# A minibinder on the helix, strands and loops of a tail terminator

The binder covers a largely nonpolar surface of the tail terminator from Nocardioides. This surface consists of one face of a helix near the N terminus, the strands beside it and the loops on either side.

Target sequence: MPEISRRLVAVAVATRLVGVTNATGYVGKVSALSGLPGVTGTPDSPPVKSASDARVKPYFVLFPGAGTPGPETDLGDSVVDLDLPFQLTVAGGDLYDVLALADRVHAALHRWAPVVDGHQCGPLRVPPGYAPGVVLTDRDFTPHRLYTPLQYQLTAHT

Starting binder, 63 residues: SKEESYREFYSAIRLMIKQGYTQEQLENSDNFLNMTAQLFGGELSLEEVREIIREAFRDHRRQ

Here is the predicted structure of the unmutated complex.
Amino acid sequence: MPEISRRLVAVAVATRLVGVTNATGYVGKVSALSGLPGVTGTPDSPPVKSASDARVKPYFVLFPGAGTPGPETDLGDSVVDLDLPFQLTVAGGDLYDVLALADRVHAALHRWAPVVDGHQCGPLRVPPGYAPGVVLTDRDFTPHRLYTPLQYQLTAHT
Amino acid sequence: SKEESYREFYSAIRLMIKQGYTQEQLENSDNFLNMTAQLFGGELSLEEVREIIREAFRDHRRQ
């Protein structure tokens, strides 16, 4: 029996997020692939709007999770039933940018289901009982950045 | 392994083709290229990512 591919589901989610405009997308950390001029930034030095405007350019970081086996999955058996979490940390240089990006990410992901061959994926939903926090400020590095985490989960079966 | 990453990325691109993405849309999206490279933990270089995209679209055109 084929197993769930966490990476294929994560690629589907990442691809959906390509449609979120006016923001840079990352997975796992702020990092830019060498030779790709449209994406910049490091964990300590986030992307900026331009060389002449050093305010933080809006960005998001996707954190795919390993997931929790479903009720019918036995330990040691193939993983064919999985509850997959996805965190989206959204960030920017001011409150408006963060809230606007959070809305765009939510519109892209909420109640949307990935289509992955050999998988039955339910729609992404905010986890039950999740209470969104306030927008936080990271003052440890310049420029200062504001950010907030968004949480989603889906179920996947093969 | 690098072989597994290659196969999974190729499969992901074939899925994108079925959903109507064009080669230009994927190759010209810096976000797509960067995020997918990050998902594969650096096992695939940018050139390898581009080669897989080209291969998958070429194979699709020949069907």
């Amino acid at each position: 029996m084929p197993e769930i591919s966490r990476r294929l589901v994560a690629v589907a989610v990442a691809t959906r997020l390509v449609g979120v405009t006016n923001a840079t997308g990352y997975v796992g950390k702020v990092s830019a692939l060498s030779g790709l001029p449209g994406v910049t930034g490091t964990p300590d030095s986030p992307p900026v709007k331009s060389a002449s405007d050093a305010r933080v350019k809006p960005y998001f970081v996707l954190f795919p999770g390993a997931g929790t086996p479903g009720p019918e999955t036995d330990l040691g058996d193939s993983v064919v039933d999985l509850d997959l979490p996805f965190q989206l940390t959204v960030a920017g240089g001011d409150l408006y940018d963060v809230l606007a990006l959070a809305d765009r990410v939510h519109a892209a992901l909420h109640r949307w289901a990935p289509v992955v061959d050999g998988h039955q994926c339910g729609p992404l939903r905010v986890p039950p009982g999740y209470a969104p926090g306030v927008v936080l400020t990271d003052r440890d590095f310049t420029p200062h950045r504001l950010y907030t985490p968004l949480q989603y989960q889906l179920t996947a079966h093969t | 392994s690098k072989e597994e990453s290659y196969r999974e990325f190729y499969s992901a691109i074939r899925l994108m083709i079925k959903q109507g993405y064009t080669q230009e849309q994927l190759e010209n999206s810096d976000n797509f290229l960067n995020m997918t490279a990050q998902l594969f933990g650096g096992e695939l270089s940018l050139e390898e990512v581009r080669e897989i995209i080209r291969e998958a679209f070429r194979d699709h055109r020949r069907q």

Every structure and outcome here reflects a computer model's reading of the interface, with nothing measured at the bench.

At the start, binder helix 1 lies against the target's helix and its loop around Val115. Binder helix 3 reaches across the target's helix and strands to the loop carrying Leu33 and Leu36, which binder helix 4 also touches. Each trial alters the working design, meaning the best design so far, and is judged against it.

## Helix 3 across the target surface

The bottom line on F32L is poorer predicted binding. Binder Phe32, in helix 3, rests on Thr15 and Val18 of the target helix, whereas leucine reaches only Val18. Binder Asn31 also stops packing against target Thr24. Leucine is still hydrophobic, but it seems to cover less of this patch than a ring does. Phe32 stays.

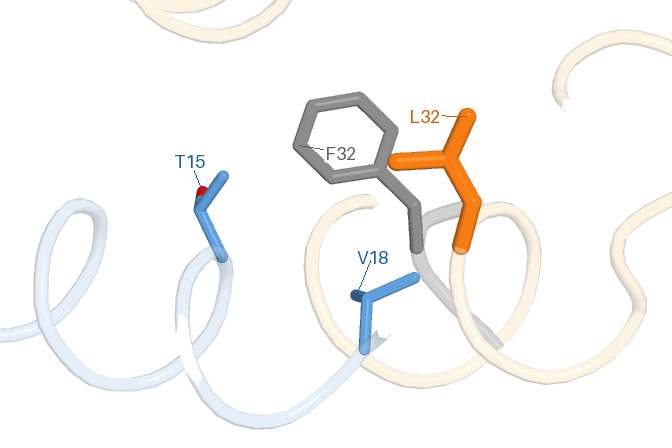
F32L beside target Thr15 and Val18, with the old side chain gray, the new one orange and the target's residues blue. The close-ups each come from a single predicted structure, whose polar contacts are dashed; some don't hold up in repeat predictions, and the text doesn't count them.

The L33E substitution is predicted to compromise affinity severely. Binder Leu33, in helix 3, leans on target Leu36, and with glutamate the model cannot place the binder reliably. A plausible cause is the cost of stripping water from a charged group next to a nonpolar side chain. The substitution is dropped.

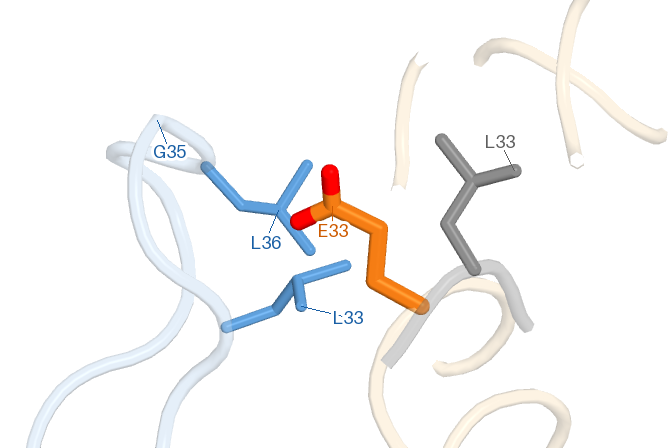
L33E, with the variant laid onto the earlier design's pose, near target Leu33, Gly35 and Leu36.

Relative to the working design, F40W is predicted to bind much worse. Binder Phe40, in helix 3, lies against target Arg7 and Val11. Tryptophan retains only Val11, and the whole binder shifts. Some new contacts form, but binder Ala12 leaves target Val11, binder Leu15 leaves target Val116, and binder Lys18 loses its salt bridge to target Asp117. The double ring may be too bulky here, and it is not kept.

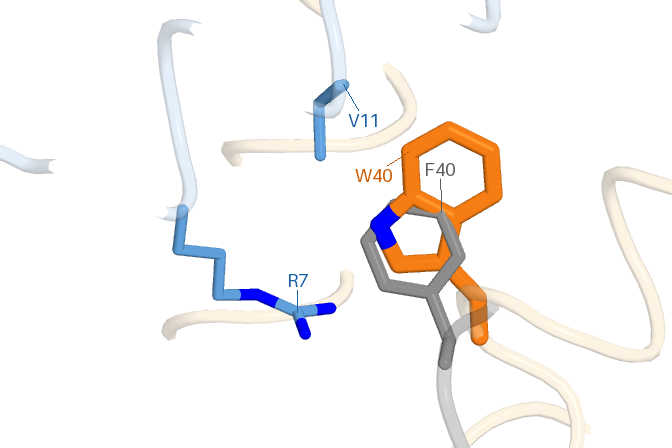
F40W, with the old binder laid onto the new pose, beside target Arg7 and Val11.

## Polar contacts on helices 1 and 3

For K18R with N31V, the bottom line is far poorer predicted binding. In helix 1, arginine does not maintain the salt bridge from binder Lys18 to target Asp117. In helix 3, binder Asn31 hydrogen-bonds to the backbone of target Ala23 and Gly25, while valine can only nestle against target Val18 and Gly25. Binder Asp30 also lets go of target Gly38. Leaving backbone groups without a partner could be costly, though this trial cannot separate the two substitutions. Neither is kept.

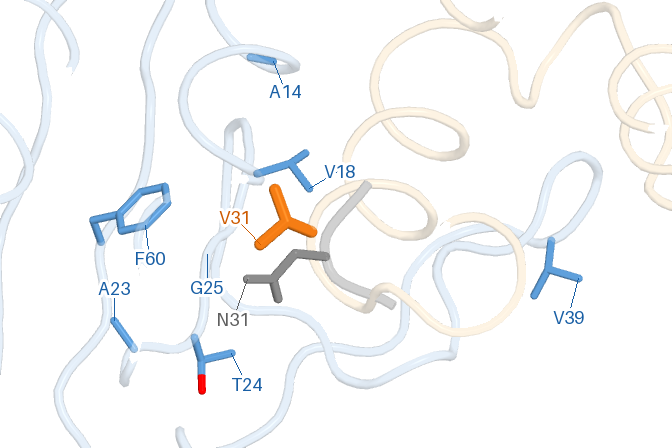
N31V among target Val18, Ala23, Thr24 and Gly25.

The K18E substitution is expected to leave affinity about where it was. Reversing the charge removes the salt bridge to target Asp117, while binder Met35 picks up target Leu62. The bridge thus appears dispensable, as solvent-exposed ones often are. This points toward N31V in the previous trial, without proving it responsible. With no gain, Lys18 remains.

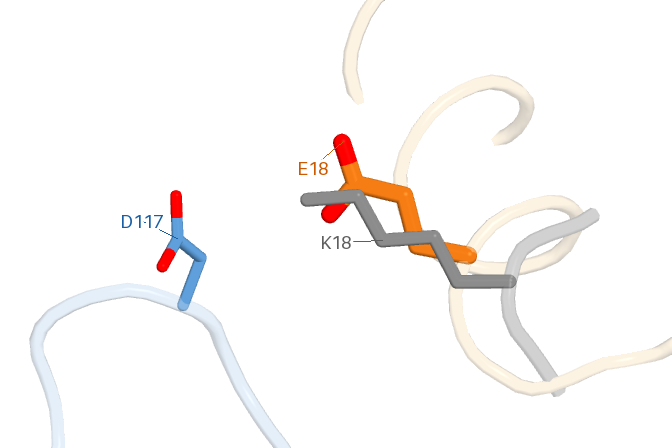
K18E near target Asp117.

Against the working design, E8G with N34T is expected to bind much worse. Binder Glu8, in helix 1, hydrogen-bonds to target Ser5 and pairs with target Arg7; glycine does neither and tends to loosen helices. Binder Asn34, in helix 3, bonds to the backbone of target Ser31 and Leu33 and touches target Leu36 and Val39. The shorter threonine trades all this for contact with target Tyr26, and binder Asp30 again releases target Gly38. Either substitution could be responsible, and both are discarded.

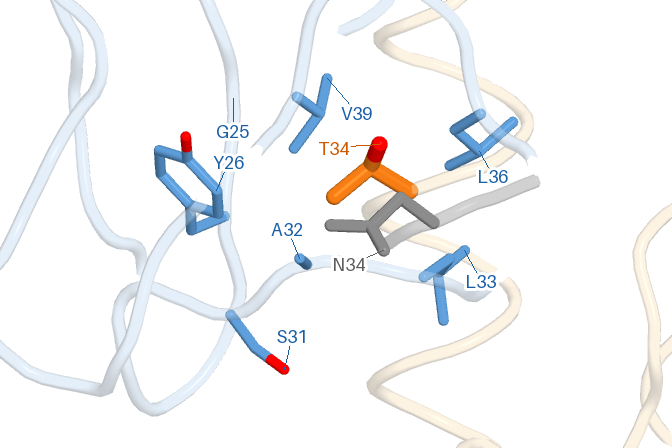
N34T near target Tyr26, Ser31, Leu33, Leu36 and Val39.

## The target helix and its flanking loops

The bottom line on F32G is a large predicted loss of binding. Glycine removes the ring that covers target Thr15 and Val18, and no dependable bound arrangement emerges. Together with the milder loss for leucine, this suggests that binder position 32 needs a sizeable side chain, although glycine may also destabilize helix 3. Phe32 is retained.

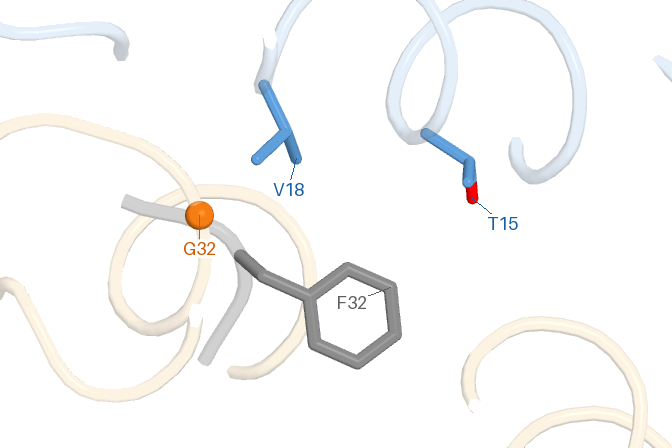
F32G beside target Thr15 and Val18.

The D30M and L46T pair is predicted to weaken affinity sharply. Binder Asp30, in helix 3, touches target Leu36 and Gly38 and hydrogen-bonds to the Gly38 backbone, a bond that methionine's side chain is poorly suited to make. Binder Leu46, in helix 4, sits on target Leu33 and Gly35, and threonine is smaller and more polar. The variant's placement is too uncertain to show which change matters, and both are dropped.

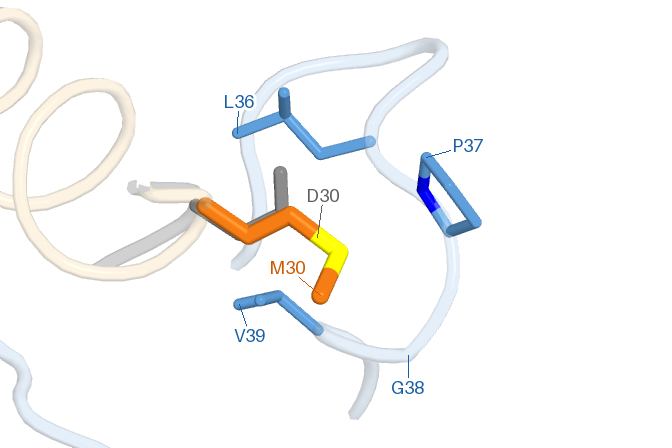
D30M at the target loop formed by Leu36, Pro37, Gly38 and Val39.

Relative to the working design, L15I is predicted to bind better. Binder Leu15, in helix 1, touches target Val115 and Val116, while isoleucine touches Val116 and Asp117. Binder Glu8 adds packing against target Arg7, and binder Asn31 loses its packing on target Thr24. Branching closer to the backbone may suit this loop, but the contacts do not clearly explain the gain. Ile15 enters the working design.

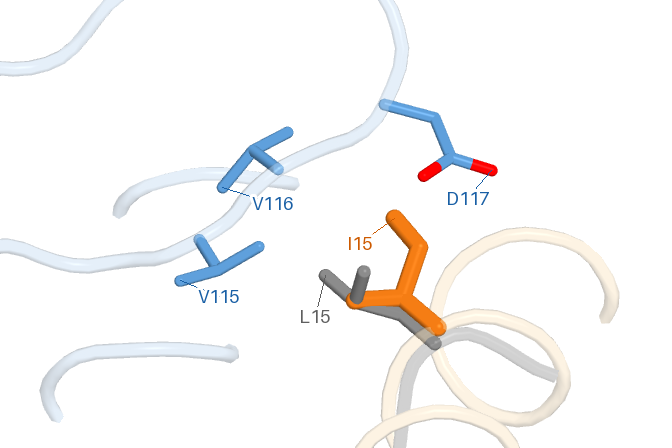
L15I against target Val115, Val116 and Asp117.

For F32Y with F40Y, the bottom line is improved predicted binding. Binder Phe32 touches only target Val18 in the current model, whereas tyrosine spans target Ala14, Thr15 and Val18 and hydrogen-bonds to Thr15. Binder Tyr40 preserves the contacts with target Arg7 and Val11.

Helix 1 adjusts too. Binder Phe9 replaces Ala12 against target Val11, binder Ile15 and Met16 reach target Val115 and Ala12 respectively, and binder Glu8 loses its bond to target Ser5. Tyrosine keeps the single ring and adds a hydroxyl, an appealing match for a threonine among nonpolar neighbours. Neither substitution is tested alone, so the credit belongs to the pair, and both are carried forward.

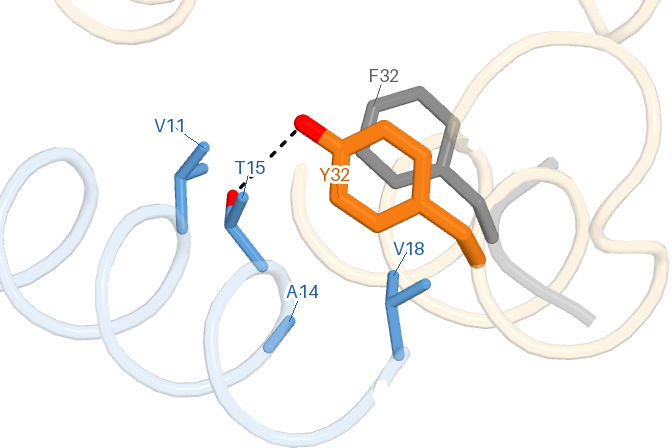
F32Y beside target Val11, Ala14, Thr15 and Val18.

The Q19H and E43N pair is expected to reduce affinity greatly. In helix 1, histidine touches target Val115 just as binder Gln19 does. In the loop after helix 3, binder Glu43 forms a salt bridge with target Arg7, which the neutral asparagine only grazes. Binder Met35 also loses target Leu62. These modest changes do not readily explain so large a drop, and neither substitution is kept.

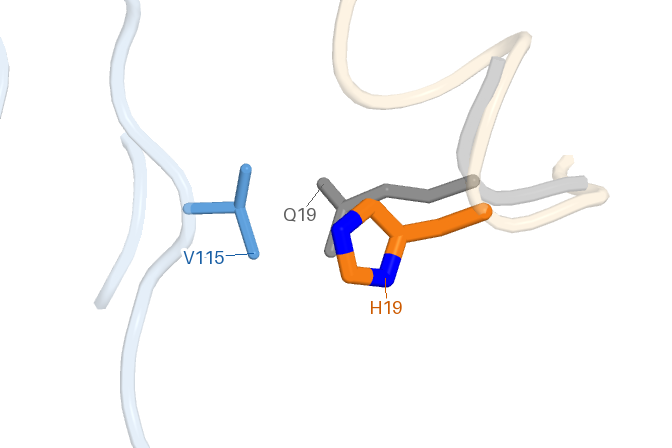
Q19H next to target Val115.

Compared with the working design, M16H is predicted to bind about the same. Like binder Met16, the histidine in helix 1 lies on target Ala12 and Thr15, and it adds a hydrogen bond to Thr15. A new bond need not bring a net gain, since its partners must first give up bonds to water. Met16 stays.

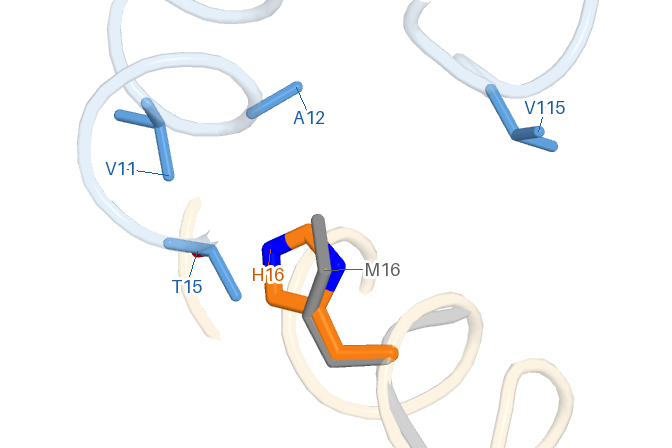
M16H near target Val11, Ala12, Thr15 and Val115.

## Helix 4, the central pocket and the rim

The bottom line on L46P is stronger predicted binding. Binder Leu46 now touches only target Leu36, while proline meets both target Leu33 and Leu36. Binder Ser5 loses its hydrogen bond to target Arg7. Proline disrupts the middle of a helix but often suits the beginning, as here in helix 4, where its compact ring may both steady the backbone and fit the target loop. Pro46 joins the working design.

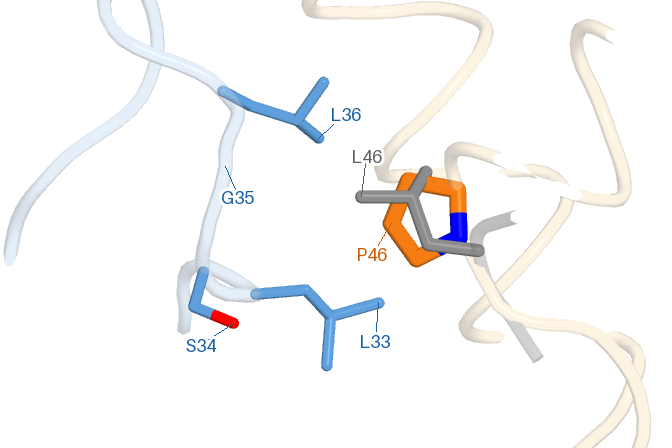
L46P against target Leu33, Ser34, Gly35 and Leu36.

The S5N and M35L pair is predicted to compromise affinity heavily. Binder Ser5, in helix 1, merely brushes target Arg7. Binder Met35, in helix 3, fills a pocket lined by target Ala14, Gly25, Tyr26, Val27, Phe60 and Leu62. The variant has no trustworthy bound position. Branched leucine may fail to follow the path of the slender, flexible methionine, though S5N cannot be excluded as a cause. Both are set aside.

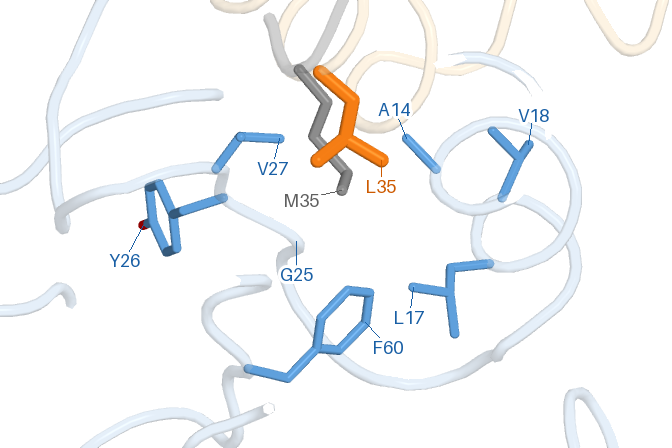
M35L among target Ala14, Gly25, Tyr26, Val27 and Phe60.

Relative to the working design, D30E is expected to bind far worse. Glutamate keeps the charge of binder Asp30 and adds just one methylene, yet the model no longer settles on a placement. Asp30 sits against target Leu36 and bonds to the backbone of target Gly38, so reach seems to matter here, and charge alone is not enough. Asp30 is retained.

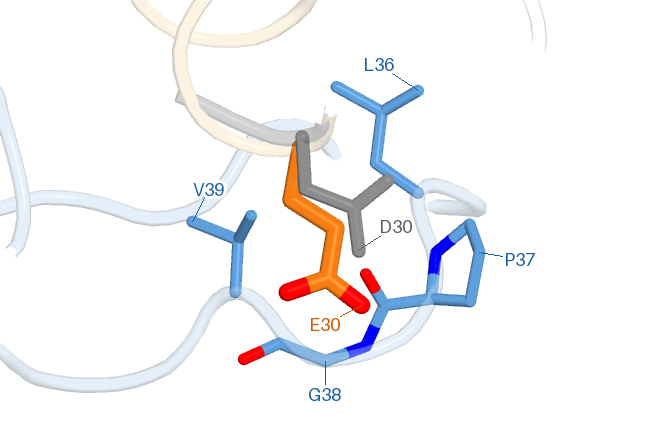
D30E beside target Leu36, Pro37, Gly38 and Val39.

For Y21E with S29W, the bottom line is much poorer predicted binding. Both lie in binder loops, where Tyr21 rests on target Thr15 and Ser29 skims target Val18. Neither replacement holds a lasting contact. Binder Ile15 also loses target Val115, binder Tyr32 loses target Ala14, and binder Asn31 loses its bond to target Ala23. The pair may unsettle the neighbouring helices, and it is discarded.

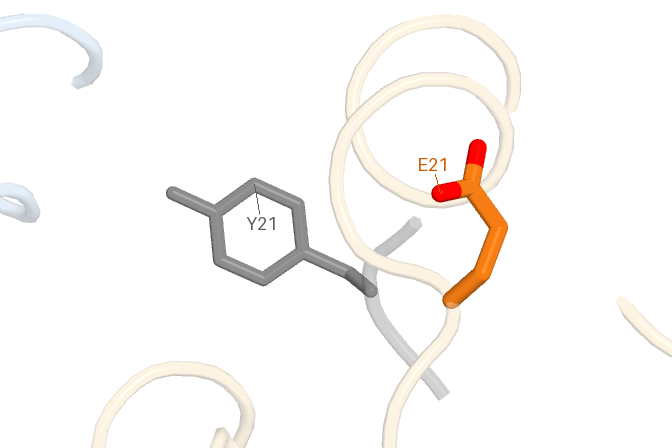
Y21E, with the old binder laid onto the new pose and no target residue close enough to be drawn.

The E43N substitution alone is expected to spare affinity. In the current model, binder Glu43 has no persistent contact with the target, and neither does asparagine. This casts suspicion on Q19H in the earlier pair, but only tentatively, because Glu43 then still had a salt bridge to lose. Glu43 stays.

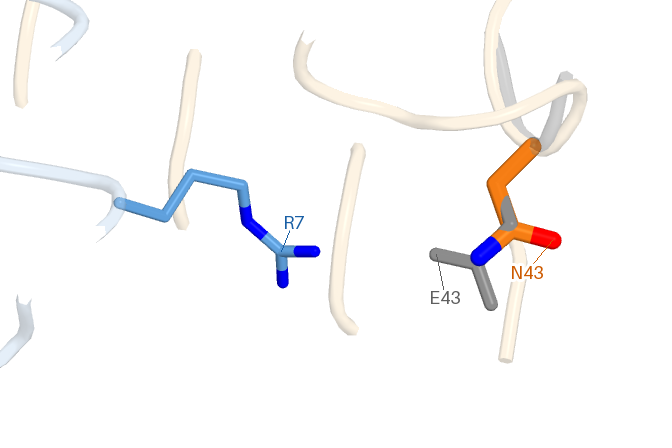
E43N near target Arg7.

## The interface as a whole

The best design overall carries L15I, F32Y, F40Y and L46P. It is predicted to bind far better than the starting binder, and its interface is modelled with confidence.

Final binder: SKEESYREFYSAIRIMIKQGYTQEQLENSDNYLNMTAQLYGGELSPEEVREIIREAFRDHRRQ

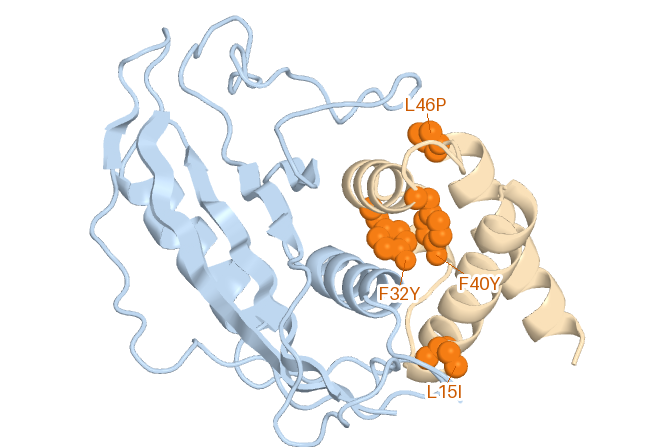
The whole final complex, with the target pale blue, the binder pale orange and the side chains that differ from the start as orange spheres.

The predictions favor an interface built around binder helix 3. Along the target helix, they favor single aromatic rings at binder positions 32 and 40, with the tyrosine pair doing best. Binder Met35 fills the pocket over the strands, and binder Leu39, never varied, covers target Ala10, Val11 and Val27. The target loop around Leu36 appears to want nonpolar partners, with leucine at binder position 33 and proline at 46. Isoleucine at binder position 15 suits the loop around target Val115.

The polar residues most worth preserving are the short ones that bond to the target backbone: binder Asp30, Asn31 and Asn34. The evidence is most direct for Asp30, since Asn31 and Asn34, like Met35, are changed only in pairs. Binder positions 16, 18 and 43 look more forgiving, at least in the designs where each is varied alone.

The predictions argue against shrinking binder position 32, placing tryptophan at 40, putting a negative charge at 33, or lengthening Asp30 by even one carbon.